# Mutating a minibinder against an exonuclease domain

The target is an RNase II-type exonuclease C-terminal S1 domain-containing protein from Acidobacteriota.

Target sequence: MVQRLVKAVIGNAESPYTAAELDAIASQANLQERASRKVERKMRKIVAATVMQRHVGETFQGIVTGDTSAGVYARILRPPVDGRIVRGEQRLDVGDKVTLRLLSANPNNGFIDFAVGK

Starting binder sequence: MSIEEKIKYAEKKLKKYREKYEKAYNEFIAEGYSEDILNYMYKVALKIYKYKVKLIELKEELKKEEQ

A model of the two together, with the target as the first chain:
């Protein structure tokens, strides 16, 4: 339901423009706002990865912020950026304080990857 | 304003925001990773993106006008 609506808005070629509901009111403004927020999140990830590139191999103090099917995520304290824990993430819970080593930061896709430990 | 004039304006704006970004980045490092400066860098990066997209659109428009 919600996923089908998101696919229609994002432009899945099979059905999106029967979304005549995009006309008139739809929310032409709402579509631009959603696209703008997606771009904003992407640009924030790219900027953060650019900042972190110079710190690959360094250790940071962080807090686990998410544990989802897509992965385990943390926020480091300084600089205040988010990344994903790709090694040693087993048995972590949201709110856990962790020591993290920066494995990589890629501005092209905005991924910042950490491992638990020094 | 001609398409060429719009392109030159957008290029000027893009150069301006790239310079603002670089200055903010250097200040961010010098100030110990201030969250306020980082948030400003995010806003400037969005301006850079806006003008990059505008330039692509204008250059496509100029290409059509020449056909």

Every structure and outcome here comes from computation, and no affinity has been measured.

1. Does E35K/A45G weaken or strengthen the binder's predicted hold on the target? It weakens it, so the starting design remains the incumbent. Binder E35 forms a salt bridge with target R75 and touches target P80, while binder A45 grazes target M43 and V47. The mutant cannot be placed reliably. Charge reversal near an arginine and a helix-loosening glycine could each be responsible.

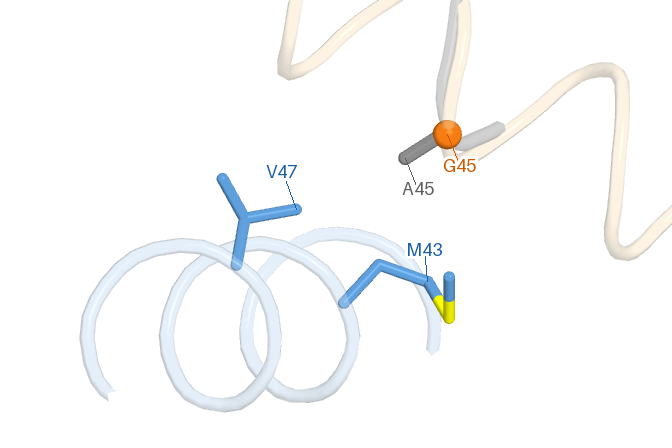
A45G overlaid on the earlier pose near target M43 and V47, with the old side chain gray, the new one orange and target residues blue. These views use one predicted model apiece and draw its polar contacts as dashes; the discussion ignores those that don't recur across predictions.

2. Is predicted binding preserved in the I29D mutant? It is preserved and greatly improved, and the mutant becomes the incumbent. In the binder's first helix, I29 merely rests against target R54, whereas D29 forms a salt bridge with it and a hydrogen bond to target H55. The pose shifts: binder Y25 gains contact with target T50 and R54, and binder Y33 bonds to target E58. A carboxylate appears to suit this basic, polar loop.

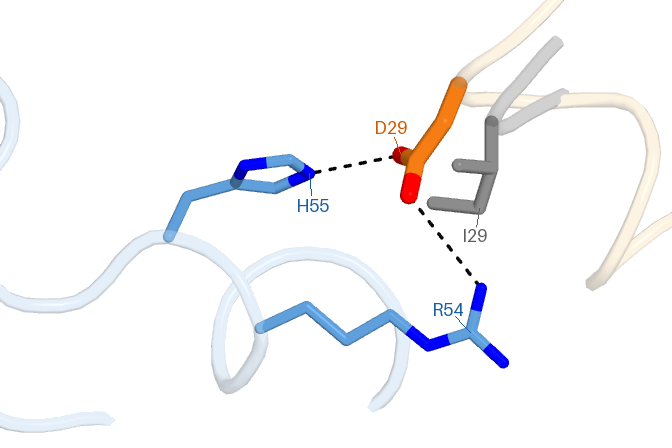
I29D with target R54 and H55, the old binder overlaid on the new pose.

3. With L46R/K52E, is the binder expected to become less sticky? Yes, much less, and no dependable pose emerges. L46, in the binder's second helix, lies against target E40 and M43, while binder K52 has no lasting partner. Putting a charge against the methionine is the likelier problem, but the mutations are not tested separately.

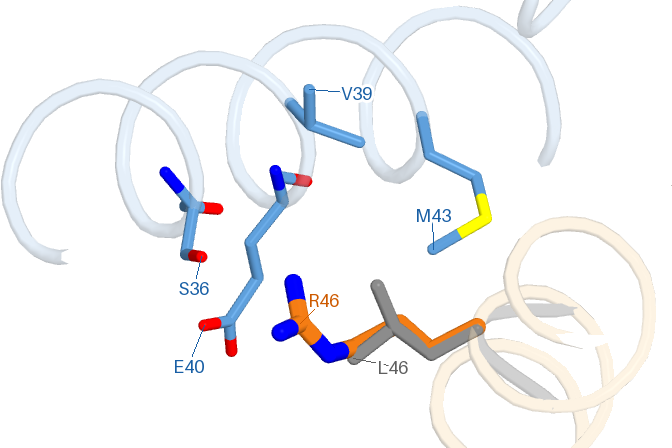
L46R overlaid on the earlier pose near target V39, E40 and M43.

4. Does Y42D weaken or strengthen modelled binding? It weakens it sharply, leaving the binder's placement uncertain. The ring of binder Y42 covers target R44 and V47. An acid might seem a good partner for the arginine, but aspartate is short, and it probably pays heavily for shedding water beside the valine.

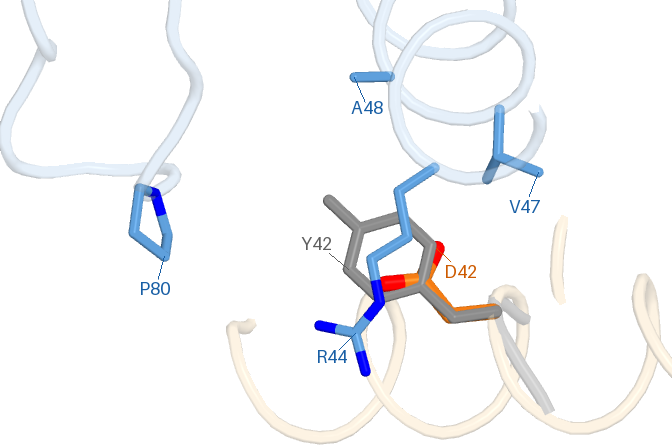
Y42D overlaid on the earlier pose near target R44 and V47.

5. Does predicted binding survive D29T/Y33Q? It is greatly reduced. Binder T29 only brushes target R54, giving up the aspartate's salt bridge and hydrogen bond. In the binder's loop, Q33 keeps the tyrosine's bond to target H55 and contact with P79, but loses target E58 and R78. The pose shifts, and losses at both positions may contribute.

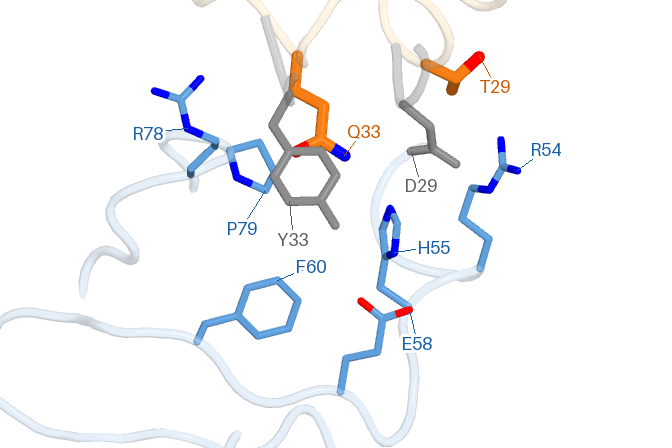
D29T/Y33Q with target R54, H55, E58, R78 and P79.

6. With Y25Q, is the binder predicted to become less sticky? Yes, far less. Y25, in the binder's first helix, lies across target T50, V51 and R54, hydrogen bonding to R54 and the T50 backbone. Glutamine keeps the backbone bond and touches R54, but loses the rest as the pose shifts. In this setting, the ring's broad coverage seems to matter.

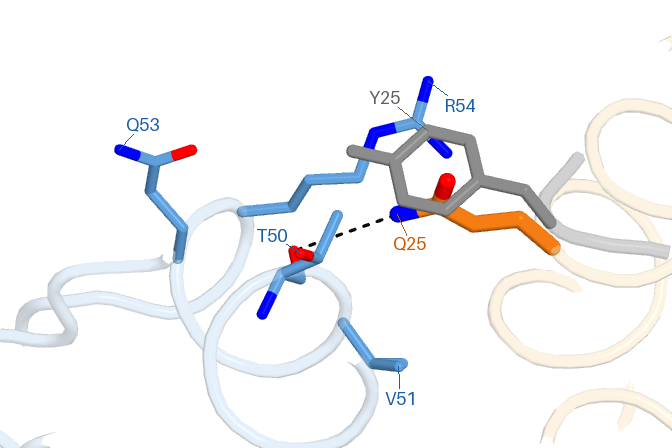
Y25Q with target T50, V51 and R54.

7. Does D29E/Y42Q weaken or strengthen predicted binding? It weakens it greatly, and the binder adopts a different pose. Binder E29 has no steady partner despite keeping the negative charge, and binder Q42 bonds to target R75 instead of covering R44 and V47. Either mutation could drive the move, so glutamate itself is not ruled out.

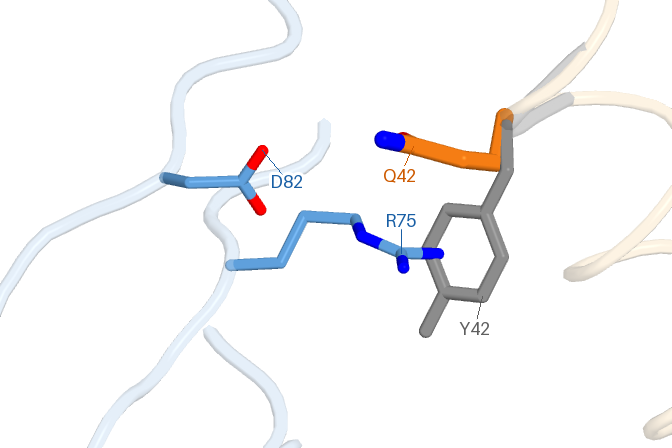
Y42Q with target R75 and D82, the old binder overlaid on the new pose.

8. Is modelled binding preserved in Y25S/F28M? No, it falls steeply. Binder S25 keeps only a faint contact with target T50. Binder F28 spans target V51 and P79, but methionine reaches only V51. As the pose shifts, binder D29 and Y33 both lose their bonds to target H55. Removing two neighbouring rings may leave this helix poorly seated.

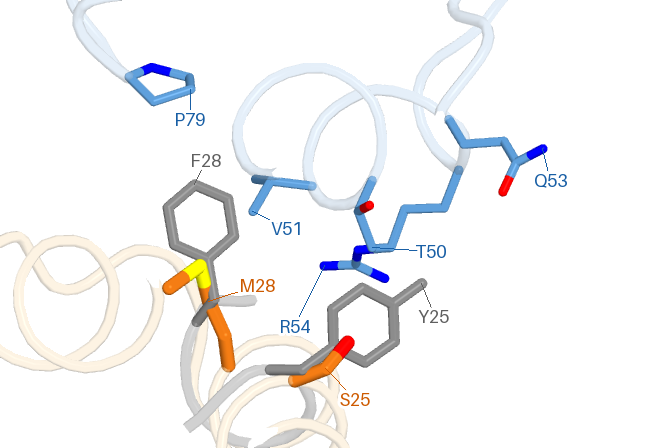
Y25S/F28M with target T50, V51, R54 and P79.

9. With D29I/Y42A, is the binder expected to become less sticky? Yes. Binder I29 loses the links to target R54 and H55, while A42 touches target M43 and R44 in a shifted pose. Binder E35 gains salt bridges to target R44 and R75, which may soften the loss. The drop is smaller than with Y42D, suggesting that position 42 tolerates a small nonpolar residue better than an acid.

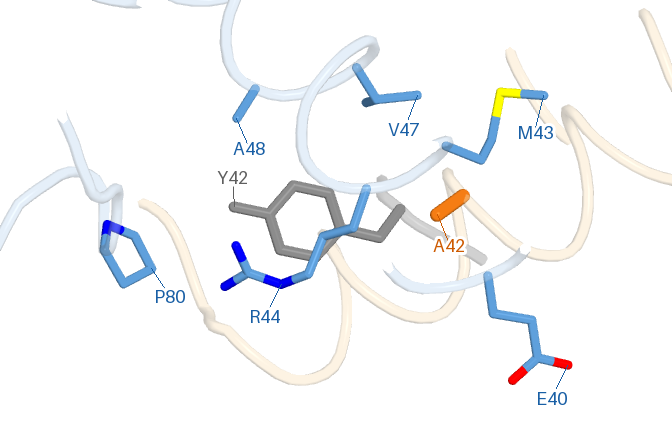
Y42A with target M43, R44 and V47.

10. Does Y49S weaken or strengthen predicted binding? It weakens it severely, and the model finds no trustworthy pose. Y49, in the binder's second helix, leans on target V39. Serine is probably too small and polar to cover that nonpolar side chain, so a seemingly modest contact may anchor this end of the interface.

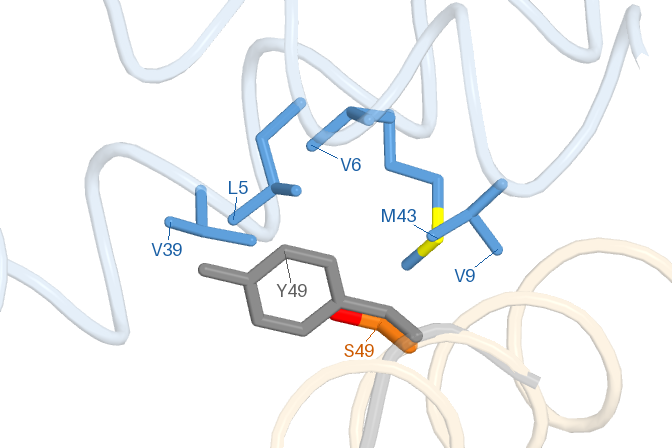
Y49S overlaid on the earlier pose near target V39 and M43.

11. Is predicted binding preserved in Y25Q/Y33L? It is preserved and improved, and both mutations join D29 in the new incumbent. Binder Q25 makes the same reduced contacts as in mutant 6. Binder L33 gives up the tyrosine's hydrogen bonds and nestles against target H55, F60 and P79. Since Y25Q alone does badly, leucine makes the difference in this background, probably through a better nonpolar fit.

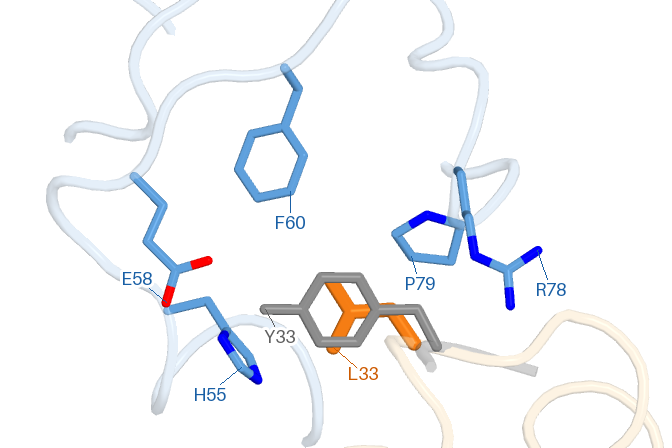
Y33L with target H55, E58, F60, R78 and P79.

12. With S34W/L38Y, does the modelled binder become less sticky? Yes, markedly, and it has no reliable pose. Binder S34, in the loop, skims target R78, while L38, in the second helix, lightly touches target V47, V51 and P79 through V81. Light contact need not mean spare room, and either large ring could crowd the interface.

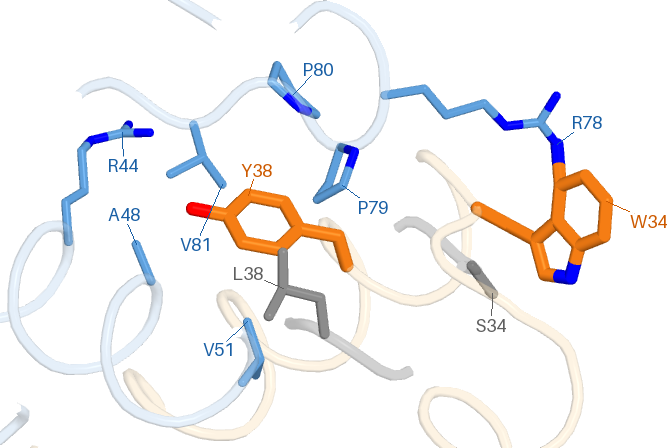
S34W/L38Y with target V51, R78, P79, P80 and V81.

13. Does E19N weaken or strengthen predicted binding? Neither; it holds about steady, and the incumbent stays. Position 19, in the binder's first helix, has no consistent target contact as glutamate or asparagine, which probably explains the indifference.

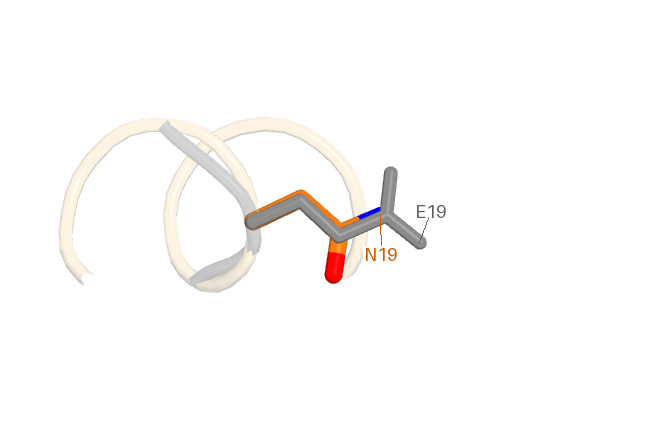
E19N, with no target residue close enough to be drawn.

14. Does predicted binding hold up in Q25Y/L33G? No, it is much reduced. Binder Y25 again covers target T50 and V51, but G33 only grazes target R78 through P80, abandoning the leucine's place against H55 and F60. The pose shifts, and binder N26 loses a hydrogen bond to target R54. Tyrosine has served well at 25, so the missing side chain at 33 is the stronger suspect.

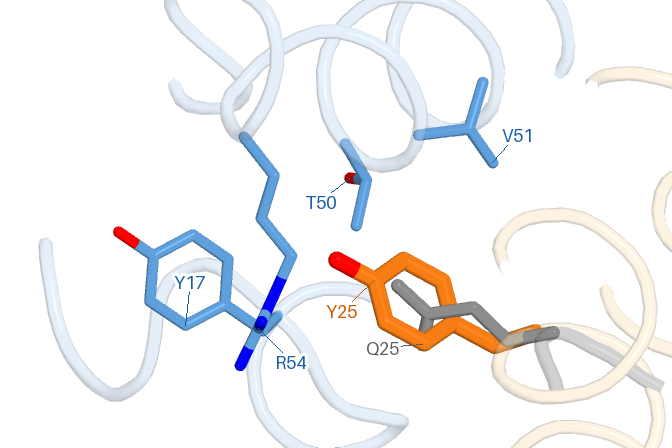
Q25Y with target T50, V51 and R54, the old binder overlaid on the new pose.

15. With E35L, is the binder predicted to become less sticky? Yes. Both side chains touch target P80 from the binder's second helix, and the only lost contact is between binder L33 and target F60. The contacts explain little here, though a negative charge may be useful near the target's arginines.

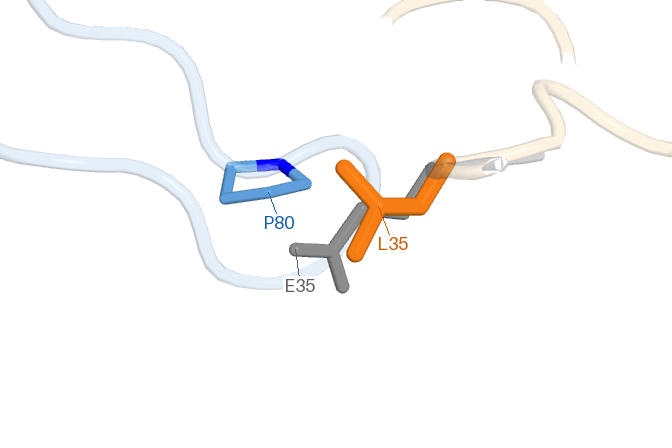
E35L with target P80.

16. Does Q25N/L33F weaken or strengthen modelled binding? It strengthens it, and this mutant takes over as the incumbent. Binder N25 trades the bond to target T50 for two hydrogen bonds with target R54, one involving backbone. Binder F33 lies against target H55, R78 and P79, no longer touching F60. Binder D29 gains packing against target R54 and L38 against target P80, though binder N26 loses its bond. Polar pairing and a snug ring may both help; neither is isolated.

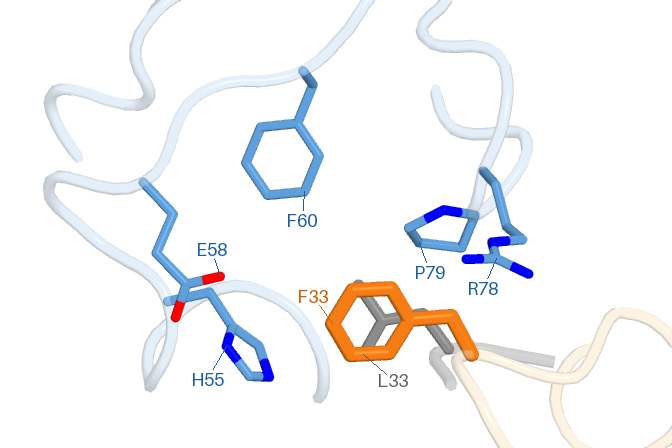
L33F with target H55, F60, R78 and P79.

17. Is predicted binding preserved in F28I/A45S? No, it is greatly reduced, with no convincing pose. Binder F28 bridges target V51 and P79, a span that the shorter, branched isoleucine may not cover. Serine at binder position 45 also puts a hydroxyl beside nonpolar target M43 and V47. Either change could be at fault.

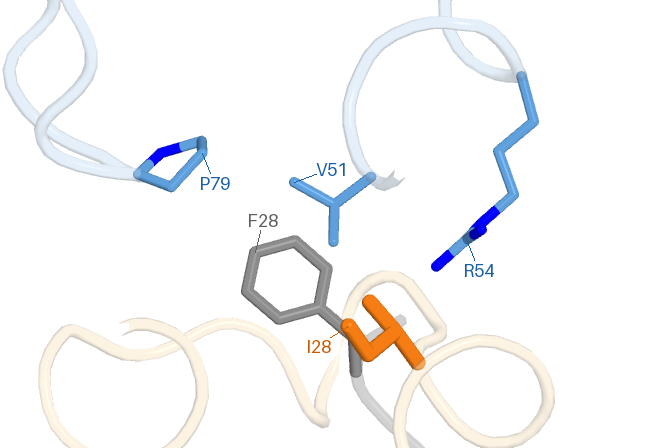
F28I overlaid on the earlier pose near target V51, R54 and P79.

18. With N25Y/F33H, is the binder expected to become less sticky? Yes, by a wide margin. Binder Y25 covers target T50 and V51 but keeps just one bond to R54. Binder H33 bonds to target H55 and touches P79, yet loses R78, and binder D29 packs less against target R54. As with Q33, a hydrogen bond may be poor compensation for lost nonpolar surface, although position 25 changes too.

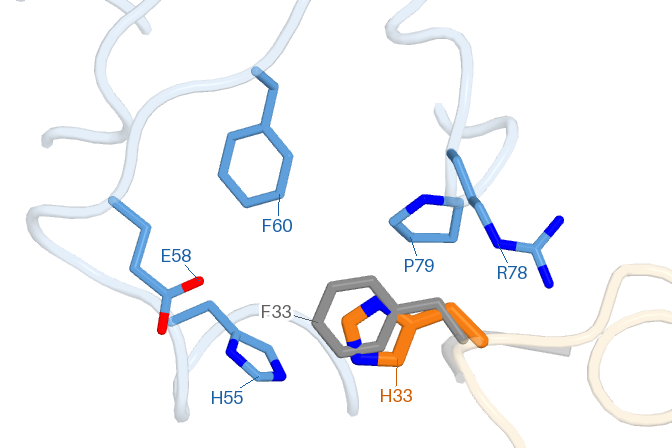
F33H with target H55, R78 and P79.

19. Does N25Q/E35V weaken or strengthen predicted binding? It weakens it, so the incumbent stays. Binder Q25 returns to the target's T50 backbone and gives up asparagine's two bonds to target R54, although binder N26 regains one. Binder V35 still touches target P80 but lacks the charge, like the unfavorable L35. Both mutations may cost something.

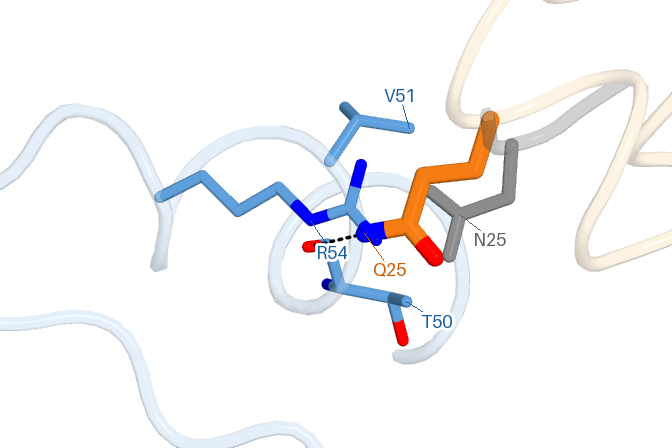
N25Q with target T50, V51 and R54.

The best design overall is mutant 16, which carries Y25N/I29D/Y33F relative to the start. It is predicted to bind far better than the starting design, with a confidently modelled interface.

Final binder sequence: MSIEEKIKYAEKKLKKYREKYEKANNEFDAEGFSEDILNYMYKVALKIYKYKVKLIELKEELKKEEQ

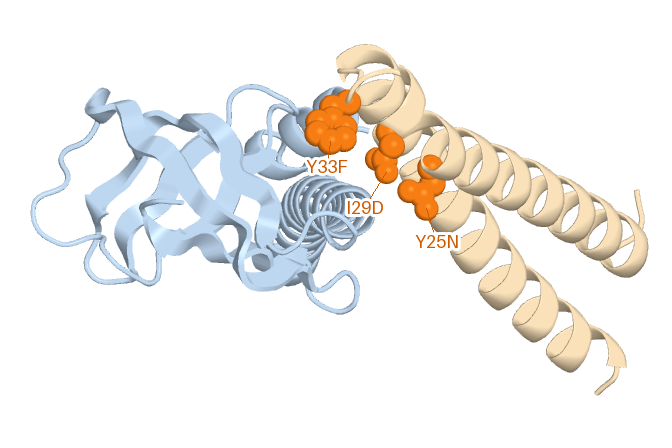
The final complex, with the target pale blue, the binder pale orange and side chains that differ from the start shown as orange spheres.

The predictions favor polar partners for target R54 and H55, alongside broad nonpolar coverage. Aspartate at binder position 29 gives the clearest single gain. Binder positions 25 and 33 are best chosen together: asparagine with phenylalanine does best, and glutamine at 25 succeeds with leucine at 33 but not with tyrosine. Position 33 appears to want a sizeable hydrophobic side chain against target H55 and P79, since mutants with glycine, glutamine or histidine there all fare poorly.

Elsewhere, the predictions favor keeping binder F28 across target V51 and P79, E35 and L38 beside target P80, and Y42, L46 and Y49 along the target helix from V39 to V47. Binder Y21 and M41 also cover target V47 but are untested. The clearest things to avoid are aspartate at binder position 42, serine at 49 and leucine in place of the acid at 35. Paired mutations also caution against a charge at 46, large rings at 34 and 38, and replacing F28 or A45.